The target was Clot, a thioredoxin-like protein from Arabidopsis thaliana. The site spanned two helical stretches and their adjoining loops, with hydrophobic residues bordered by charged ones.

Target sequence: MTLKKVDANPSTLESSLQELKSDETSRSKINFILFLADNDPTTGQSWCPDCVRAEPVIYKTLEEFPEEVKLIRAYAGDRPTWRTPAHPWRVDSRFKLTGVPTLVRWDGDSVKGRLEDHQAHLPHLILPLLAPST

Starting minibinder, 69 residues: SEAERRERRQVKEFRRMKKAMRKEKDLPRFEERVAAIFELLKKMKGTKSFLEESRIFVVAVAERVKVLQ

Modelled complex:
Amino acid sequence: MTLKKVDANPSTLESSLQELKSDETSRSKINFILFLADNDPTTGQSWCPDCVRAEPVIYKTLEEFPEEVKLIRAYAGDRPTWRTPAHPWRVDSRFKLTGVPTLVRWDGDSVKGRLEDHQAHLPHLILPLLAPST
Amino acid sequence: SEAERRERRQVKEFRRMKKAMRKEKDLPRFEERVAAIFELLKKMKGTKSFLEESRIFVVAVAERVKVLQ
Repeated sequence: MTLKKVDANPSTLESSLQELKSDETSRSKINFILFLADNDPTTGQSWCPDCVRAEPVIYKTLEEFPEEVKLIRAYAGDRPTWRTPAHPWRVDSRFKLTGVPTLVRWDGDSVKGRLEDHQAHLPHLILPLLAPST
Repeated sequence: SEAERRERRQVKEFRRMKKAMRKEKDLPRFEERVAAIFELLKKMKGTKSFLEESRIFVVAVAERVKVLQ
């Protein structure tokens, strides 16, 4: 098993990104951020059906790759929080999210590859993000 | 050894399937080929070829997706 997952939210994401940057093994390896809707506390599932569809495919694909993959699961909040136009990750110049899920290949400083909500469940689009980046 | 012969057969099968995938023009059929190759790759876990063939595979998928988009 080579997939290492950590969870974050808008208030903790920067700490998680800094930890990836300072960890020597993470700086040279495959890192992703997966932006997600929060789980609905009554069902235990994401309030966003696209996230429910994409998560198992993403985890399976990344977990089965032979190199270590690190994944931050970045929870955007409940539906009203996410729909706020001033949501931190909608306005953040690095991410400028328009939907969840959004899967990002992260090089320690910037986005090197990205799948939007309608793409993130497709293995043939996830697999290319594992390729060596320039 | 028997393990070495099995691995060579698996690598040969894997490369044949990648070659077919690289020429595939139909998006649904391309998706099927990607899934089939990924399943074959899982059978190679623990072999010395697994890492290198996985890297080659993801690059090949990336190249073909650009052509099909």

All structures and binding effects here are computed and would need confirming by experiment.

At the start, binder helices 2 and 3 surrounded target H124 with F30, E31, V34, V61 and V65. Binder V58 rested against target F65, L127, L130 and A131, while binder E39, K42 and R55 formed salt bridges with target K60, E64 and E67, respectively. Each round applied swaps to the parent sequence, the best design up to that point.

## Round 1

F50R, V59Q and V65T together underperformed in silico. In binder helix 3, R50 traded an aromatic contact with target P66 for a hydrogen bond to the E64 backbone, and binder K42 lost its salt bridge. T65 only grazed target H124, where valine had fitted closely, and position 59 stayed peripheral. Poorer packing may have outweighed the new bond.

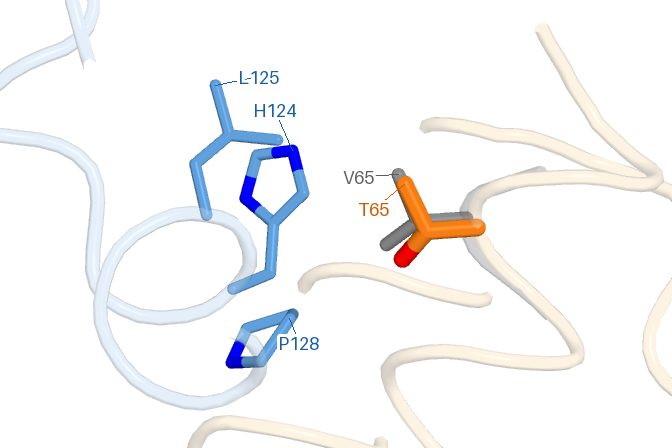
V65T, with the old side chain in gray, the new in orange, and target H124, L125 and P128 in blue. Dashes in these pictures mark polar contacts in a single prediction; the description keeps to bonds found in a majority of the models.

## Round 2

V58W and A62L were expected to hurt badly. Both larger helix 3 residues kept their partners, and W58 also reached target P132. But the binder shifted, separating its V34 from target H124 and its F38 from target T61. The hydrophobic patch probably had little room for extra bulk.

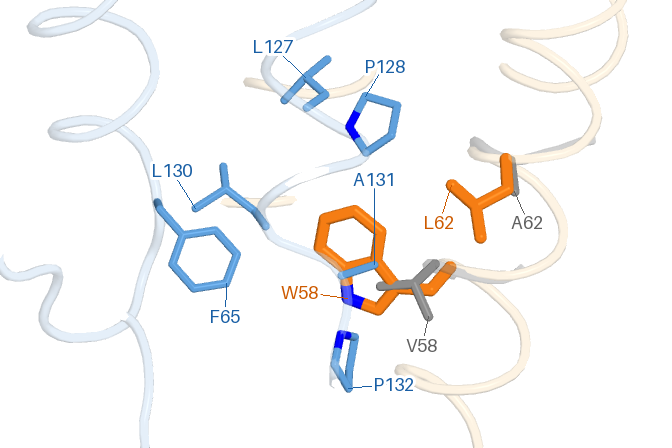
V58W and A62L near target F65, L127, P128 and P132, with the old binder laid onto the new pose.

## Round 3

With E31L, V34H and V58W, the design underperformed severely in silico. Binder E31 and V34 had lain against target H124, and V58 against the hydrophobic patch. The variant could not be placed reliably, so its contacts offer no explanation, though tryptophan at 58 had now featured in two large setbacks.

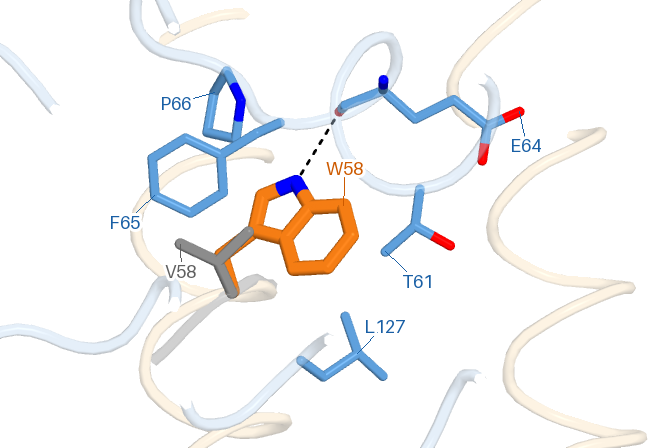
V58W near target T61, E64, F65, P66 and L127, with the old binder overlaid on the new pose.

## Round 4

A20P, K42A and V65T were expected to hurt greatly, and the binder's position became uncertain. Alanine could not keep K42's salt bridge to target E64, and threonine put a polar group where valine had met target H124. A20 lay away from the interface, but proline could have disrupted helix 1. These possible effects could not be separated.

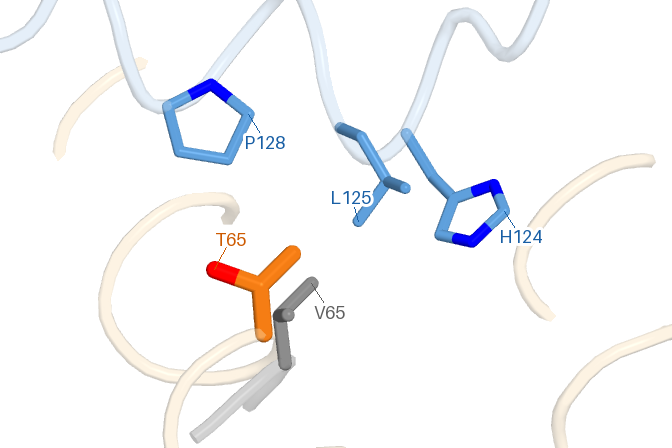
V65T with target H124, L125 and P128.

## Round 5

E32G, K42V and F50N outperformed the parent sequence in silico and were carried forward. Binder K42 had paired with target E64 but also sat near the positive target K60. Valine kept contact with E64 without that repulsion, while K45 in the binder's loop took over the salt bridge, a plausible source of the gain. N50 still touched target P66, and position 32 remained outside the interface.

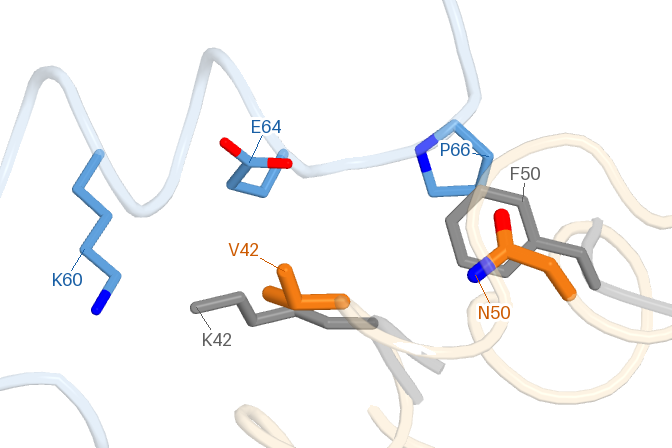
K42V and F50N with target K60, E64 and P66.

## Round 6

The combination of Q10M, L51K and V59Q underperformed by a wide margin in silico. Binder L51 had leaned on target P66 and E67, which lysine only brushed, and the K45 salt bridge disappeared. Binder E39 also came near the similarly negative target E64. Disturbing this edge may have cost more than Q59 gained by settling against target P132. Position 10 made no lasting contact.

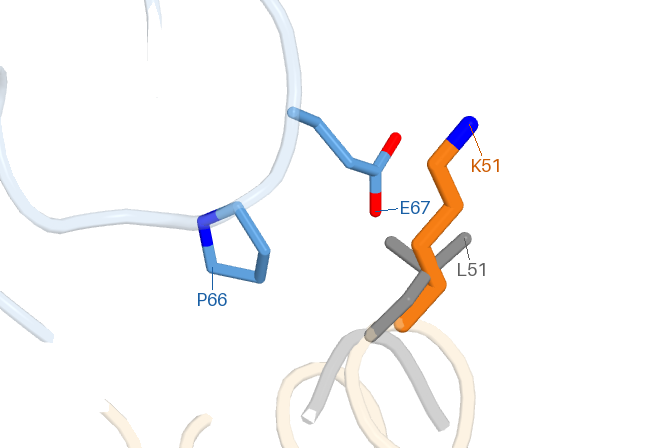
L51K beside target P66 and E67.

## Round 7

E52P and R64Q were expected to help, and both joined the parent sequence. Neither helix 3 position held a steady target contact before or after, so the contacts do not explain the gain. Proline is generally easier to accommodate near the start of a helix, which may be why it was tolerated here.

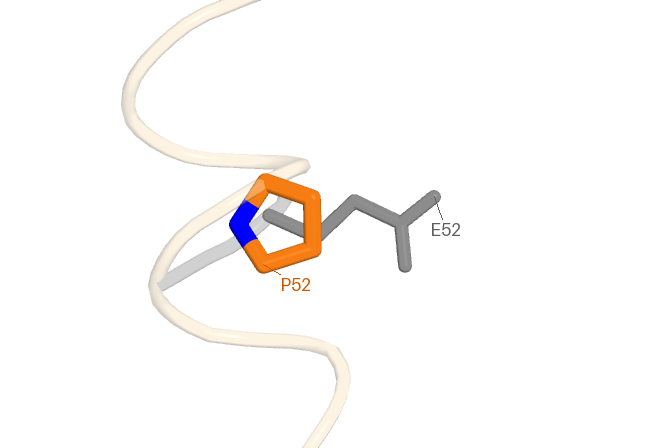
E52P, with no target residue close enough to draw.

## Round 8

Swapping in F38T, E39Q and K45Y made the design underperform heavily in silico, leaving no dependable placement. F38 in helix 2 had spanned target T61, E64 and L127, a reach that small, polar threonine could hardly match. Tyrosine lacked the charge for K45's salt bridge to target E64, while E39 no longer had a steady partner. Losing the ring, the bridge or both may have been responsible.

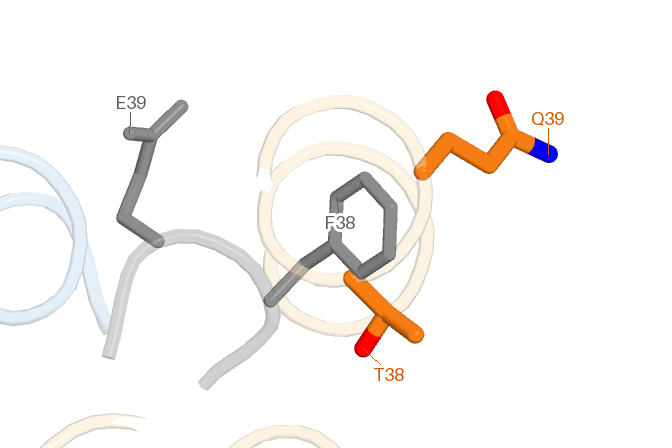
F38T and E39Q, with the old binder superimposed on the new pose.

## Round 9

K18L, R29K and K48P were expected to make little difference and were not kept. None of these positions, in helix 1, helix 2 and a loop, engaged the target in either design. Binder N50 and L51 lost contact with target P66, and binder V65 with target H124, at no evident net cost.

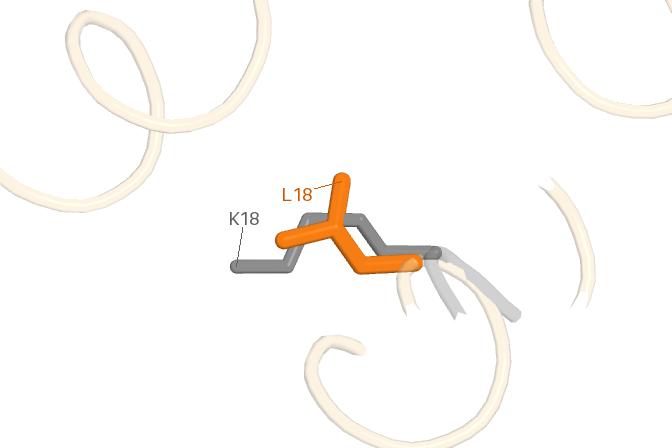
K18L, with no target residue within drawing range.

## Round 10

A variant carrying M21L, R29K and E53L outperformed in silico and became the parent sequence. None of the swapped residues touched the target steadily, though binder F38 exchanged its contact with target L127 for one with K60. That does not readily explain the improvement. Leucine favors helices, so the swaps at 21 and 53 might have steadied the binder's own fold.

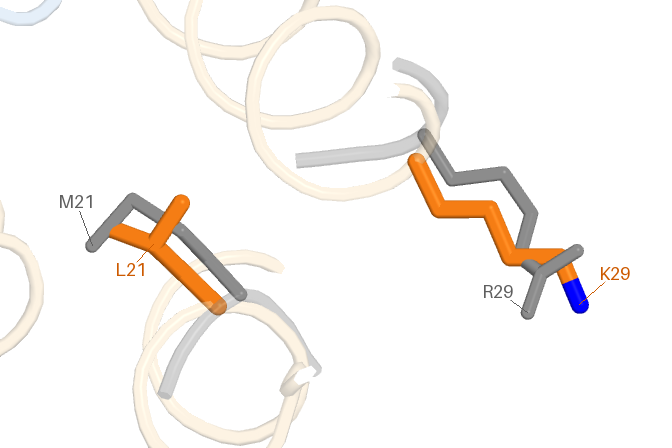
M21L and R29K, with no target residue near enough to show.

## Round 11

E31Q, S54A and V65T roughly tied with the parent sequence in silico and were dropped. Q31 added a hydrogen bond to target H124, while T65 replaced valine's packing against H124 and L125 with a bond to the H124 backbone. A54 preserved serine's contacts with target F65 and P66. Losing binder K45's salt bridge may have offset any benefit from the new bonds.

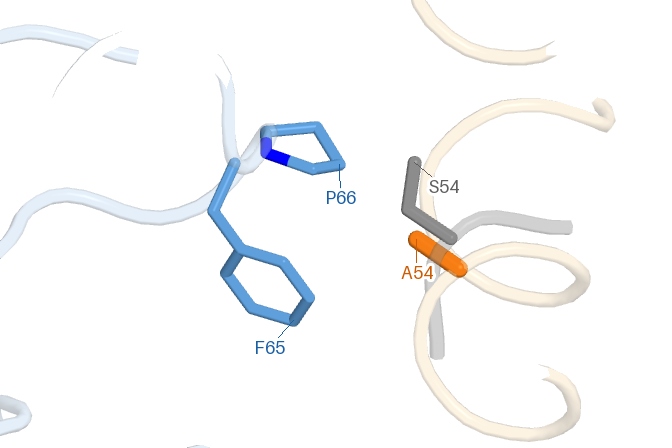
S54A against target F65 and P66.

## Round 12

L51K and I56M were expected neither to help nor to hurt, leaving the parent sequence unchanged. This time K51 kept leucine's contacts with target P66 and E67, perhaps through its long hydrocarbon stem, and position 56 stayed off the interface. Lysine at 51 was therefore not always costly, which cautions against blaming it alone for round 6.

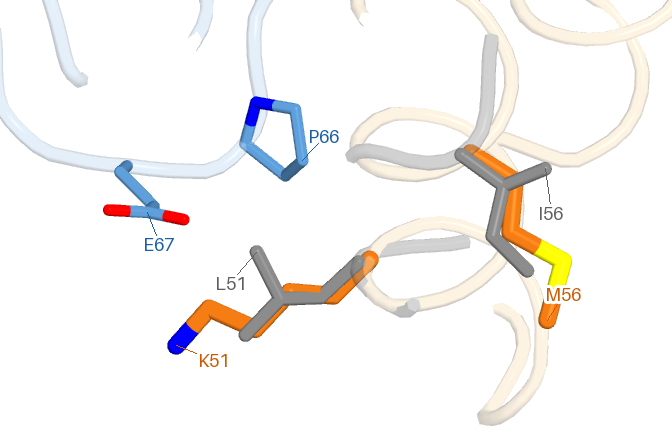
L51K and I56M with target P66 and E67.

## Round 13

The pair V59A and V65T underperformed in silico. Alanine gave up a faint touch on target A131 and P132. T65 stayed against target H124 and hydrogen-bonded to its backbone, but left L125, while binder L27 and V34 lost contact with H124. Looser packing around the histidine may explain the decline, although neither swap was tested alone.

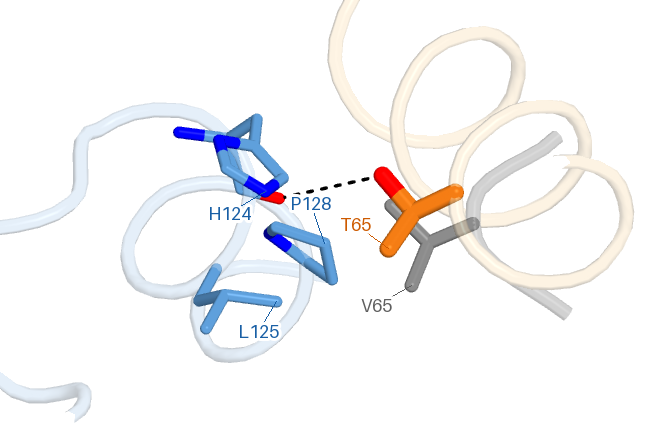
V65T beside target H124, L125 and P128.

## Round 14

F30L, L51K and S54W performed about as well as the parent sequence in silico and were not adopted. W54 retained serine's contacts with target F65 and P66, reached E64 and L127, and hydrogen-bonded to the E64 backbone. K51 kept its partners, but L30 lost the ring's contact with target H124, and binder N50 left target P66. Gains and losses may have cancelled.

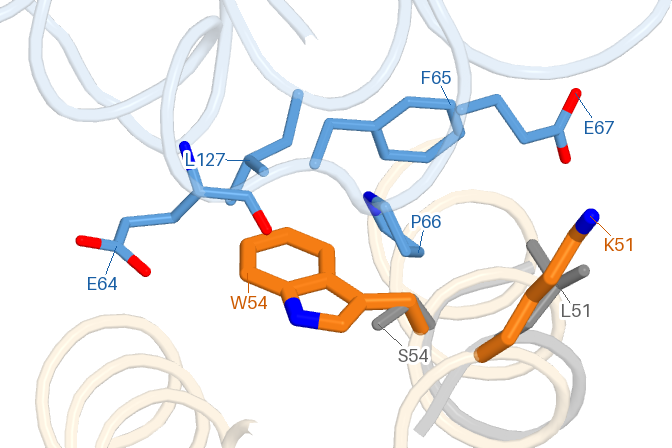
S54W and L51K with target E64, F65, P66, E67 and L127.

## What Clot wants from a binder

The best design came from round 10 and far outperformed the start in silico, with a confidently predicted interface. It carried M21L, R29K, E32G, K42V, F50N, E52P, E53L and R64Q.

Final sequence: SEAERRERRQVKEFRRMKKALRKEKDLPKFEGRVAAIFELLVKMKGTKSNLPLSRIFVVAVAEQVKVLQ

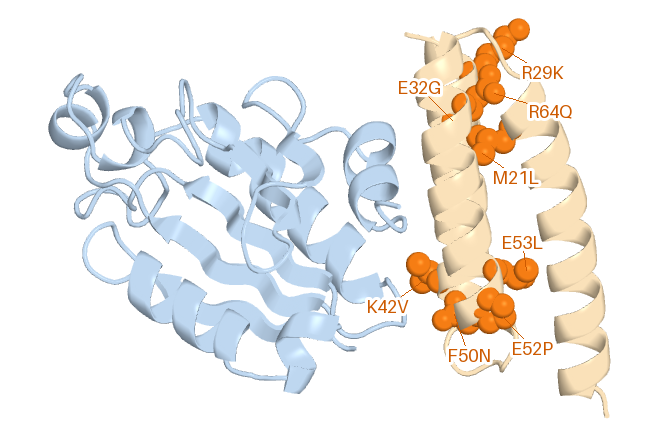
The final complex, with the target in pale blue, the binder in pale orange and side chains that differ from the start as orange spheres.

The predictions favor a largely hydrophobic cradle around target H124, built from binder L27, F30, E31, V34, V61 and V65. Beside it, they favor compact V58 and A62 on the patch formed by target F65, L127, P128, L130 and A131, with aromatic binder F57 against L127.

At the charged edge, the favored arrangement has an aromatic ring at binder position 38, a neutral valine at 42, and positive K45 and R55 paired with target E64 and E67. Binder positions 50, 51 and 54, near target P66, appear more permissive. Positions outside the interface also deserve attention, since two improvements came entirely from swaps there.

Because swaps always came in groups, the cautions are tentative. The predictions argue against tryptophan at binder position 58, against removing F38 and K45 together, and against replacing V59. No design with threonine at 65 improved on its parent sequence, even when it gained a hydrogen bond.